# Designing a minibinder for the Obg OCT domain

A tyrosine, set in a β-strand among charged and hydrophobic neighbours, is the most distinctive residue of this site. The target is the OCT domain of the GTPase Obg from Clostridium kluyveri, and the binder is a 73-residue minibinder.

Target sequence: KFIPEEKRFTYEIEKQGNVYVVKGSFVDRLLASINVNDANELRYFHKVLQNKGVMKQLIDMGIKDGDVVRLNDFEFDYIL

Starting binder: QRELTPEEEEFRAEIRRDLRENRPELADYDVTIDETEEEEEGGATIRYRTFTLTKEEDGETRTRFFGLFYEVQ

Folding the sequences together gives this model.
């Protein structure tokens, strides 16, 4: 196997209609580290997604205003 | 696919092996190594790698994007 799971963070994005499903160890760990009901932590959450290239990849896949991003059990509307 | 370094060729081979072993539904996809970049974060060097799986199916291209981060050393 390539890099052991405990030493890496991964994500995978799959388009399912107007829903972009993002999953992987990166997603698991990020969501476990924040309270999505806290506005400051949610802002941090979105900044991390941007900094790790998730938002760029979604744009490259054709995500449009009003589409949905799903990370495990958490969803948000994409607003550009 | 841009020309890969020998290390990147080995990485692609490792991806293919992992897909055959753990994601057989993706094992017949083409693997493209997109980017390998390094950044300094808090005194550590973090390597960012992205790769793309594509498959032609019924005249359509199916695509899945992957990102991978890890500390170098």
């Amino acid at each position: 196997k390539f890099i052991p799971e405990e030493k890496r963070f991964t994500y995978e994005i799959e388009k399912q209609g107007n829903v972009y499903v993002v999953k992987g160890s990166f997603v698991d760990r990020l969501l476990a580290s924040i309270n999505v009901n806290d506005a400051n932590e949610l802002r941090y959450f979105h900044k991390v997604l941007q900094n790790k290239g998730v938002m760029k990849q979604l744009i490259d896949m054709g995500i449009k205003d009003g589409d949905v991003v799903r990370l495990n059990d958490f969803e948000f509307d994409y607003i550009l | 696919q841009r020309e890969l370094t020998p290390e990147e060729e080995e990485f692609r081979a490792e991806i293919r092996r992992d897909l055959r072993e753990n994601r057989p539904e993706l094992a017949d996809y083409d693997v493209t190594i997109d980017e390998t970049e390094e950044e300094e974060e808090g005194g550590a060097t973090i390597r960012y790698r992205t790769f793309t799986l594509t498959k032609e199916e019924d005249g359509e291209t199916r695509t899945r994007f992957f990102g991978l981060f890890y500390e170098v050393q």

Every structure here, and every verdict on whether binding rises, falls or holds, is computed rather than measured. Substitutions always belong to the binder. Each trial modifies the current lead, the best design so far, and is compared with it.

## The binder's fourth strand and its surroundings

Problem 1. Is the variant with Arg17→Glu in helix 1 and Phe66→His in strand 4 going to bind worse?

Solution. Yes, it is predicted to bind worse. One substitution reverses a charge and the other makes a ring more polar. Neither this variant nor the start can be placed reliably on the target, so contacts offer no explanation.

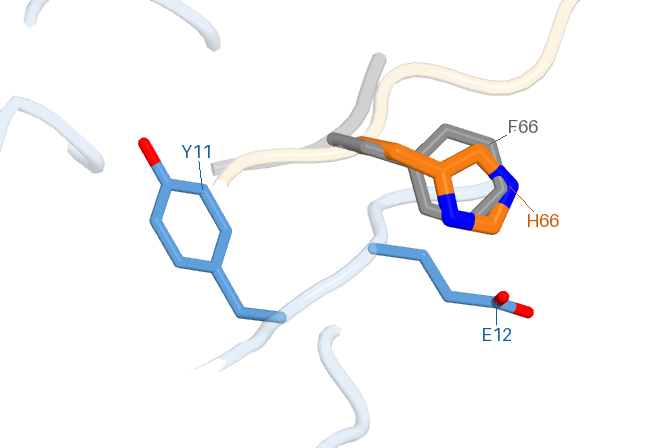
Phe66→His near target Tyr11 and Glu12, with the old side chain gray, the new one orange and target residues blue. Here and below, any dashes link polar atoms that lie close in one sampled model; some don't hold up in repeat predictions, and the text doesn't count them.

Problem 2. Can you tell me if Phe66→Lys with Phe69→Tyr compromises binding?

Solution. Yes, predicted binding is compromised. Strand 4 gains a positive charge and a hydroxyl, but its position stays uncertain, as does the cause.

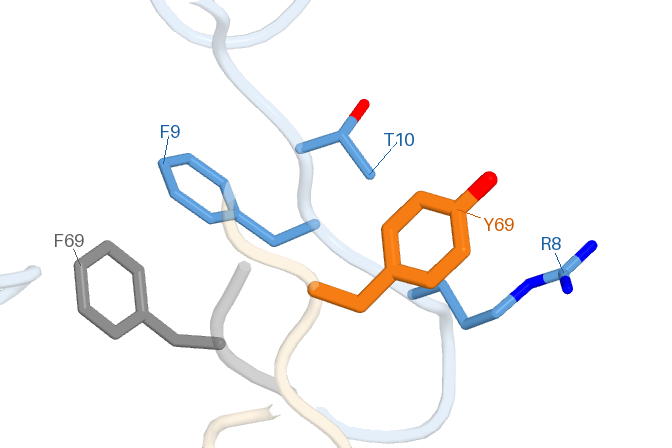
Phe69→Tyr near target Arg8, Phe9 and Thr10, with the old binder laid onto the new pose.

Problem 3. With Phe65→Val and Phe66→Asn, does the binder hold more tightly than the current lead?

Solution. No; modelled binding is weaker. Removing two adjacent rings from strand 4 may cost useful hydrophobic surface, though no dependable structure confirms this.

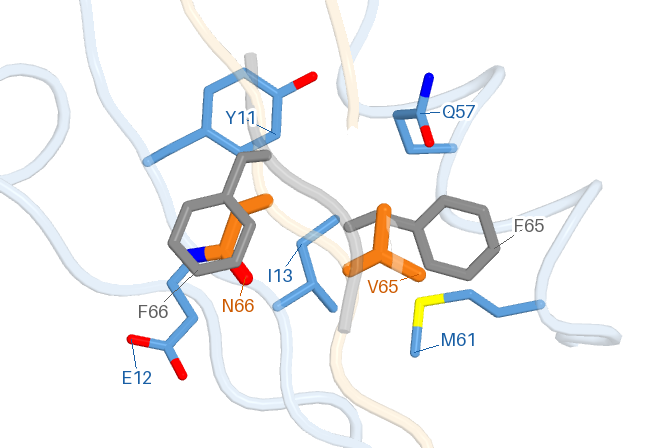
Phe65→Val and Phe66→Asn near target Tyr11, Glu12, Ile13, Gln57 and Met61.

Problem 4. Is it correct that Arg17→Trp with Phe66→Tyr outperforms the current lead?

Solution. No; it is predicted to underperform. Helix 1 trades a charge for a bulky ring, while position 66 stays aromatic. Contacts remain unresolved, so neither substitution can be singled out.

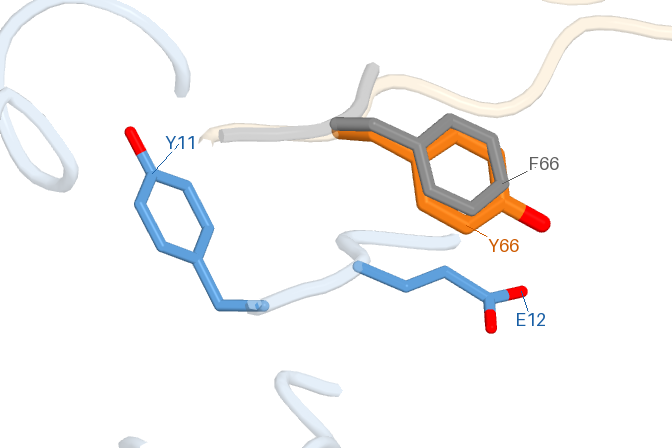
Phe66→Tyr near target Tyr11 and Glu12.

Problem 5. Does Tyr48→Thr in strand 3, with Leu68→Asp in strand 4, make binding tighter or looser?

Solution. Looser, according to the prediction. Two larger side chains become small and polar, and the binder still finds no definite placement.

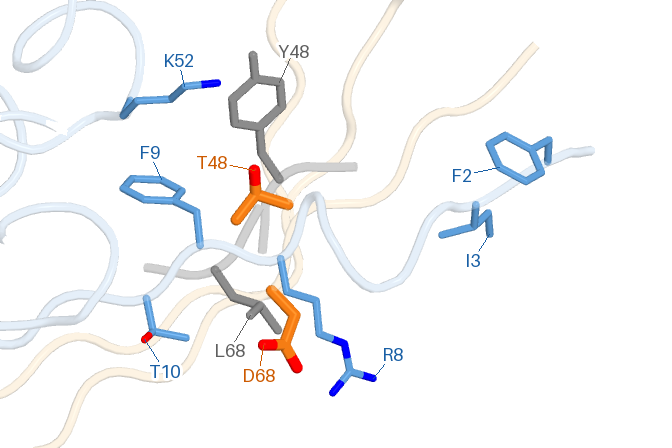
Leu68→Asp and Tyr48→Thr near target Arg8, Thr10 and Lys52.

Problem 6. Is the Ile15→Thr, Gly67→Gln variant going to bind worse?

Solution. Yes, computed binding is worse. Helix 1 loses hydrophobic bulk and strand 4 gains an amide, but there are no trustworthy contacts to interpret.

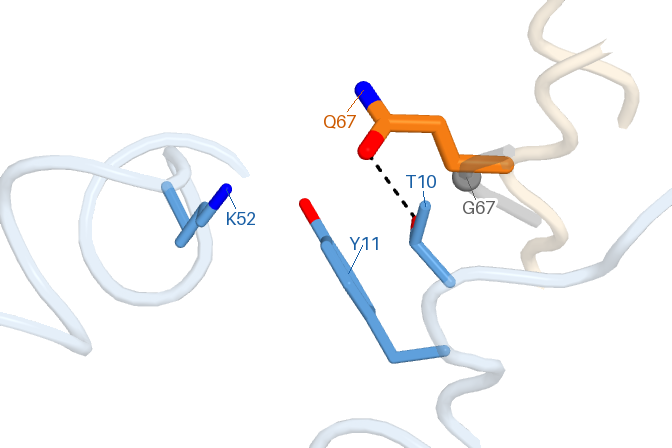
Gly67→Gln near target Thr10, Tyr11 and Lys52.

Problem 7. Does Gly67→Val with Tyr70→Glu compromise binding?

Solution. No, predicted binding is about the same. Both lie in strand 4, but a tie between two poorly placed designs says little about either position. The start remains the current lead.

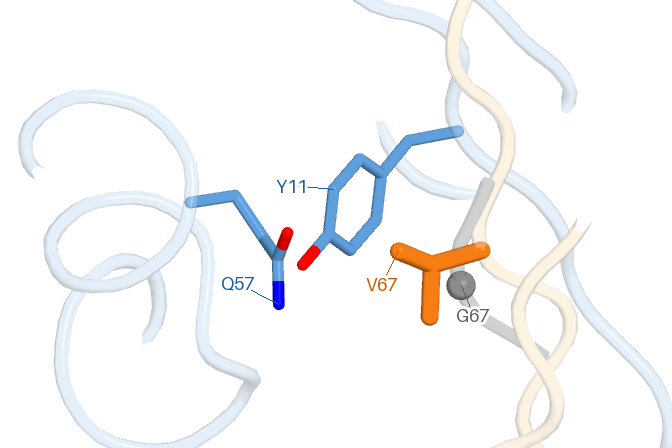
Gly67→Val near target Tyr11 and Gln57.

## Along the target from Arg8 to Ile13

Problem 8. With Glu14→Asp in helix 1 and Leu68→Asp, does the binder hold more tightly than the current lead?

Solution. Yes, it is predicted to bind more tightly, and both substitutions carry forward. A defined complex emerges, with strand 4 pairing through backbone hydrogen bonds to target Phe9, Tyr11 and Ile13. Binder Asp68 rests against target Arg8 and Thr10, forming a salt bridge with the arginine, while binder Asp14 makes no lasting contact.

Charge pairing plausibly helps. Yet Leu68→Asp also appears in the unsuccessful trial 5, alongside Tyr48→Thr, so the accompanying substitution matters.

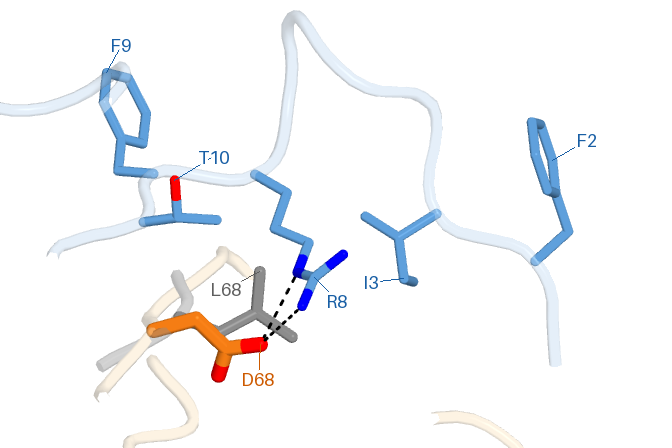
Leu68→Asp near target Phe2, Ile3, Arg8, Phe9 and Thr10.

Problem 9. Is it correct that Gly67→Val with Phe69→Val outperforms the current lead?

Solution. No; it underperforms in the prediction. In the current lead, binder Gly67 and Phe69 make backbone hydrogen bonds to target Tyr11 and Phe9 respectively, and the Phe69 ring nestles against target Phe9, Phe26 and Lys52. The variant loses its clear placement, possibly because valine cannot fill that ring's space.

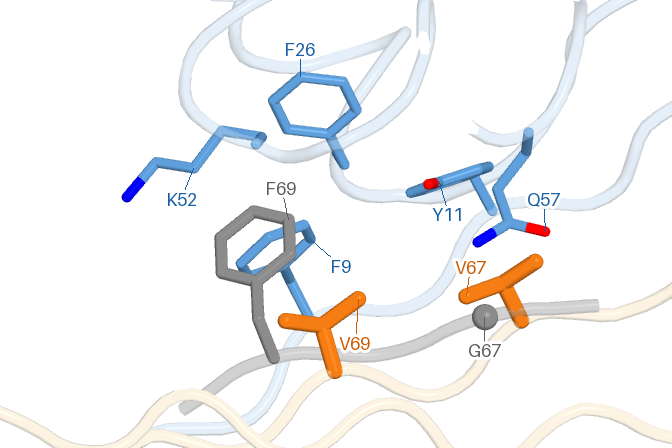
Phe69→Val and Gly67→Val near target Phe9, Tyr11, Phe26, Lys52 and Gln57.

Problem 10. Would you tell me whether Phe65→Tyr with Gly67→Ala binds more tightly or more loosely?

Solution. Far more tightly, as modelled, and this becomes the current lead. Both positions keep their backbone hydrogen bonds. Where binder Phe65 leans on target Met61, Tyr65 also lies against target Tyr11, Ile13 and Gln57. Binder Ala67 adds a methyl group against target Tyr11. Fuller packing over the paired strands probably helps, though the credit cannot be divided.

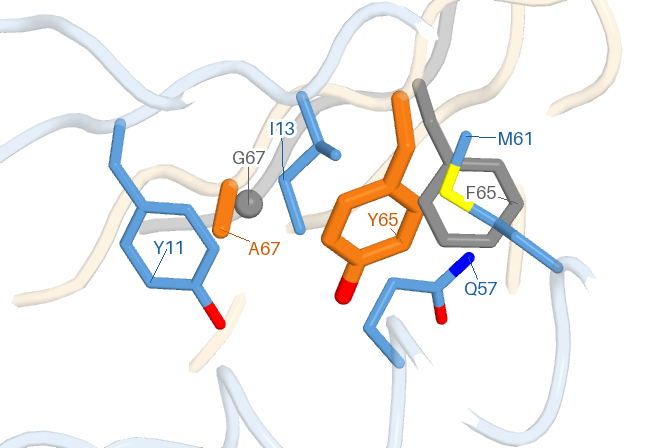
Phe65→Tyr and Gly67→Ala near target Tyr11, Ile13, Gln57 and Met61.

## The flanks of the paired strands

Problem 11. Is the Arg23→Lys, Tyr70→Glu variant going to bind worse?

Solution. Yes, far worse by prediction. Beforehand, Arg23 in a binder loop forms a salt bridge with target Glu12, and binder Tyr70 sits against target Ile3 and Arg8. Afterwards, the complex is ill defined. Lysine keeps the charge, making the lost ring the likelier cause, but this is not isolated.

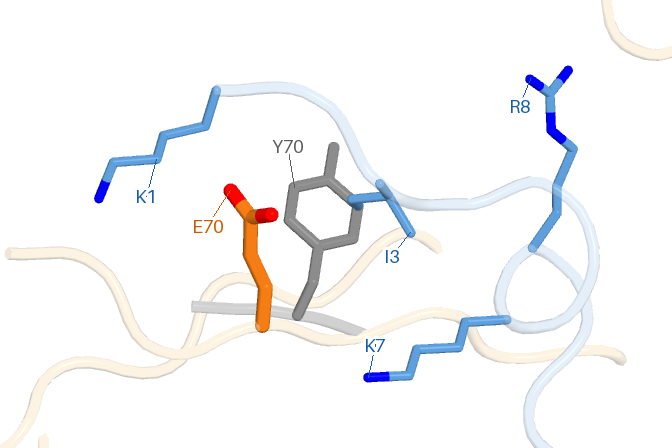
Tyr70→Glu near target Lys1, Ile3, Lys7 and Arg8.

Problem 12. Can you tell me if Arg64→Lys with Tyr70→Met compromises binding?

Solution. Yes, predicted binding is severely compromised. Binder Arg64, in strand 4, forms salt bridges with target Glu12 and Glu14, whereas the variant's contacts cannot be assigned. Again a charge is preserved while the Tyr70 ring disappears, hinting that flexible methionine replaces it poorly.

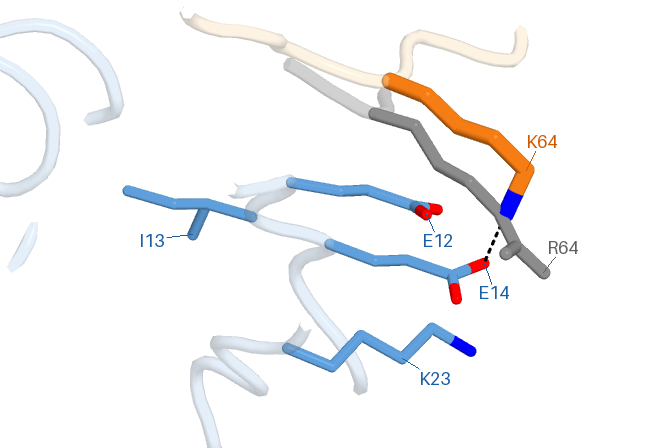
Arg64→Lys near target Glu12, Ile13, Glu14 and Lys23.

Problem 13. With Phe69→Val and Tyr70→Phe, does the binder hold more tightly than the current lead?

Solution. No; computed binding is far weaker. Binder Phe69 touches target Phe9, Tyr11, Phe26 and Lys52 in the current lead, but the variant has no settled position. Since position 70 loses only a hydroxyl, suspicion falls on Phe69→Val, as in trial 9, although that hydroxyl could matter too.

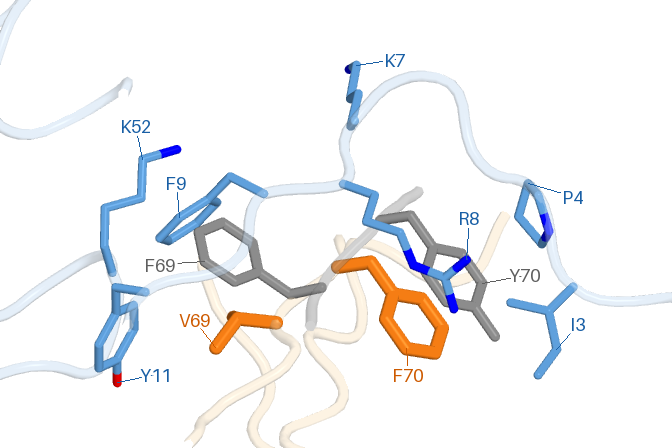
Phe69→Val and Tyr70→Phe near target Ile3, Arg8, Phe9, Tyr11 and Lys52.

Problem 14. Is it correct that Arg64→Ile outperforms the current lead?

Solution. Yes; it is predicted to bind better and carries forward. Arginine pairs with target Glu12 and Glu14 but also sits near the positive target Lys23. Isoleucine simply packs against target Glu14. Relief from repulsion, together with isoleucine's preference for strands, may outweigh the lost salt bridges.

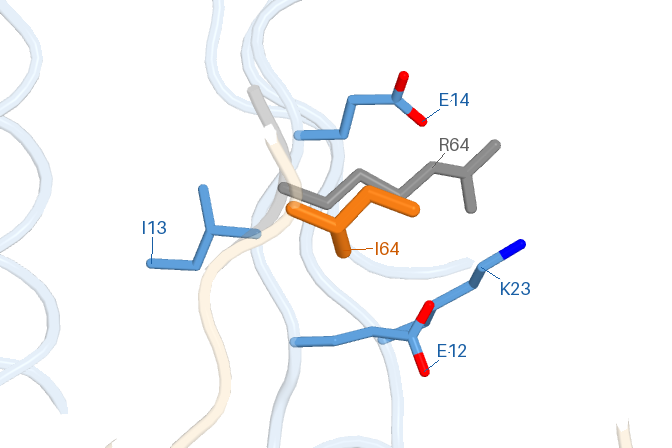
Arg64→Ile near target Glu12, Ile13, Glu14 and Lys23.

## Around target Tyr11 and Glu12

Problem 15. Does Arg16→Gln with Ala67→Arg make binding tighter or looser?

Solution. Tighter, in the prediction, and both substitutions join the current lead. Binder Arg67 keeps alanine's backbone bond and packing with target Tyr11, and adds a hydrogen bond to the backbone of target Lys52. That longer reach is the likelier benefit, since position 16 in helix 1 makes no stable target contact before or after. An indirect contribution from it remains possible.

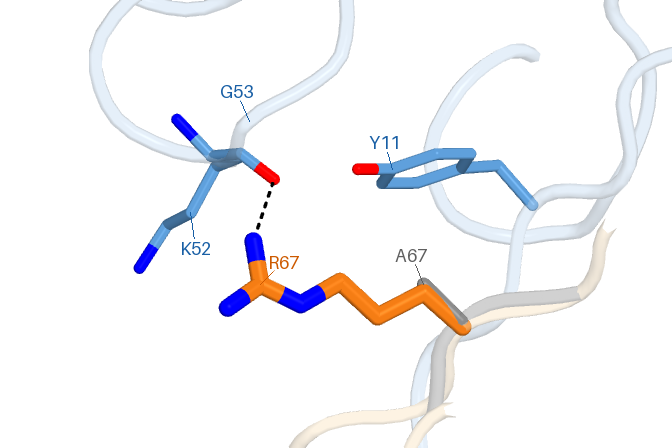
Ala67→Arg near target Tyr11, Lys52 and Gly53.

Problem 16. Is the Phe66→Ala variant going to bind worse?

Solution. No, it is expected to bind about equally, and the current lead stays. Phenylalanine lies against target Glu12, while alanine only grazes target Tyr11 and Glu12. Elsewhere, binder Ile64 gains contact with target Glu12, binder Glu10 hydrogen-bonds to the backbone of target Lys1, and binder Tyr70 leaves target Arg8. These shifts may balance out.

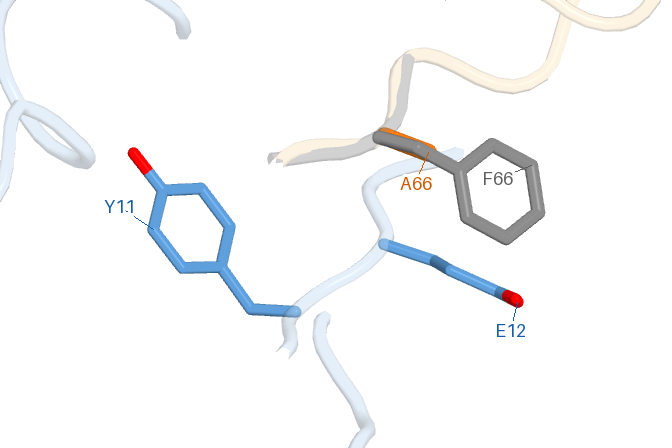
Phe66→Ala near target Tyr11 and Glu12.

Problem 17. Do the loop substitutions Arg23→Tyr and Gln73→His compromise binding?

Solution. Yes, modelled binding falls sharply. Binder Tyr23 loses arginine's salt bridge to target Glu12, and position 73 has no persistent target contact either way. Binder Phe11 and Asp14 gain contacts with target Phe2 and Lys1 respectively, and binder Arg49 moves away from the like-charged target Arg8. These apparently fail to offset the lost bridge, though the two substitutions are not tested separately.

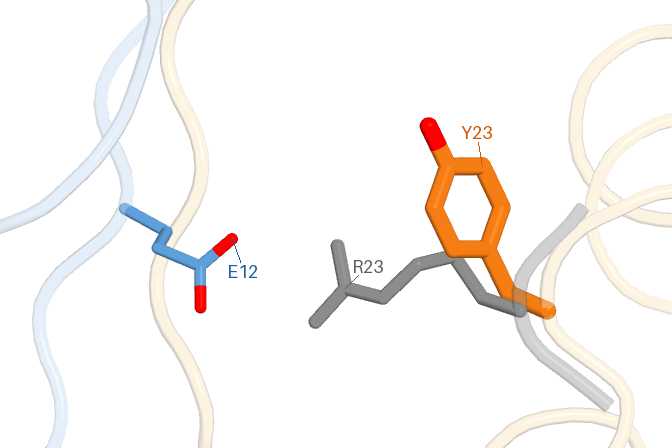
Arg23→Tyr near target Glu12.

## The whole interface

The best design comes from trial 15 and is predicted to bind far better than the start, in a confidently modelled complex. It carries Glu14→Asp, Arg16→Gln, Arg64→Ile, Phe65→Tyr, Gly67→Arg and Leu68→Asp.

Final binder: QRELTPEEEEFRADIQRDLRENRPELADYDVTIDETEEEEEGGATIRYRTFTLTKEEDGETRTIYFRDFYEVQ

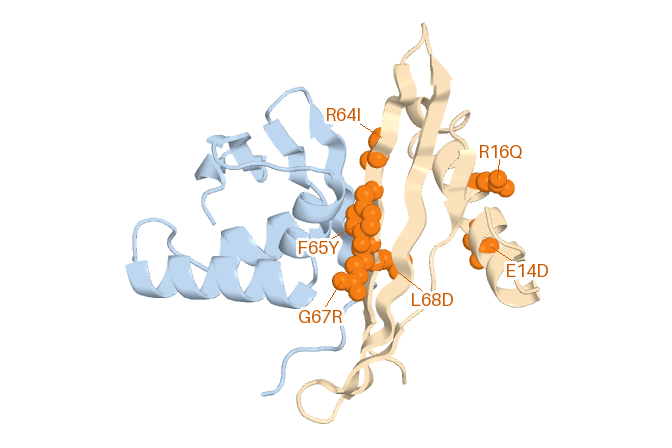
The final complex, with the target pale blue, the binder pale orange and side chains that differ from the start as orange spheres.

The predictions favor a binder strand whose positions 65, 67 and 69 pair with the backbone of target Ile13, Tyr11 and Phe9. Aromatic side chains at 65 and 69 and a long arginine at 67 gather around target Tyr11. Alongside, they favor isoleucine over arginine at 64, aspartate at 68 facing target Arg8, and tyrosine at 70. Position 66 tolerates alanine.

Around that strand, binder Arg23, Arg62 and Glu41 form salt bridges with target Glu12, Glu14 and Lys52 respectively, and binder Tyr48 hydrogen-bonds to that lysine. Arg62 and Glu41 are untested.

The predictions argue against a positive charge close to target Lys23. On the evidence of paired substitutions only, they also discourage shrinking binder Phe69 or Tyr48 and replacing binder Tyr70 or Arg23.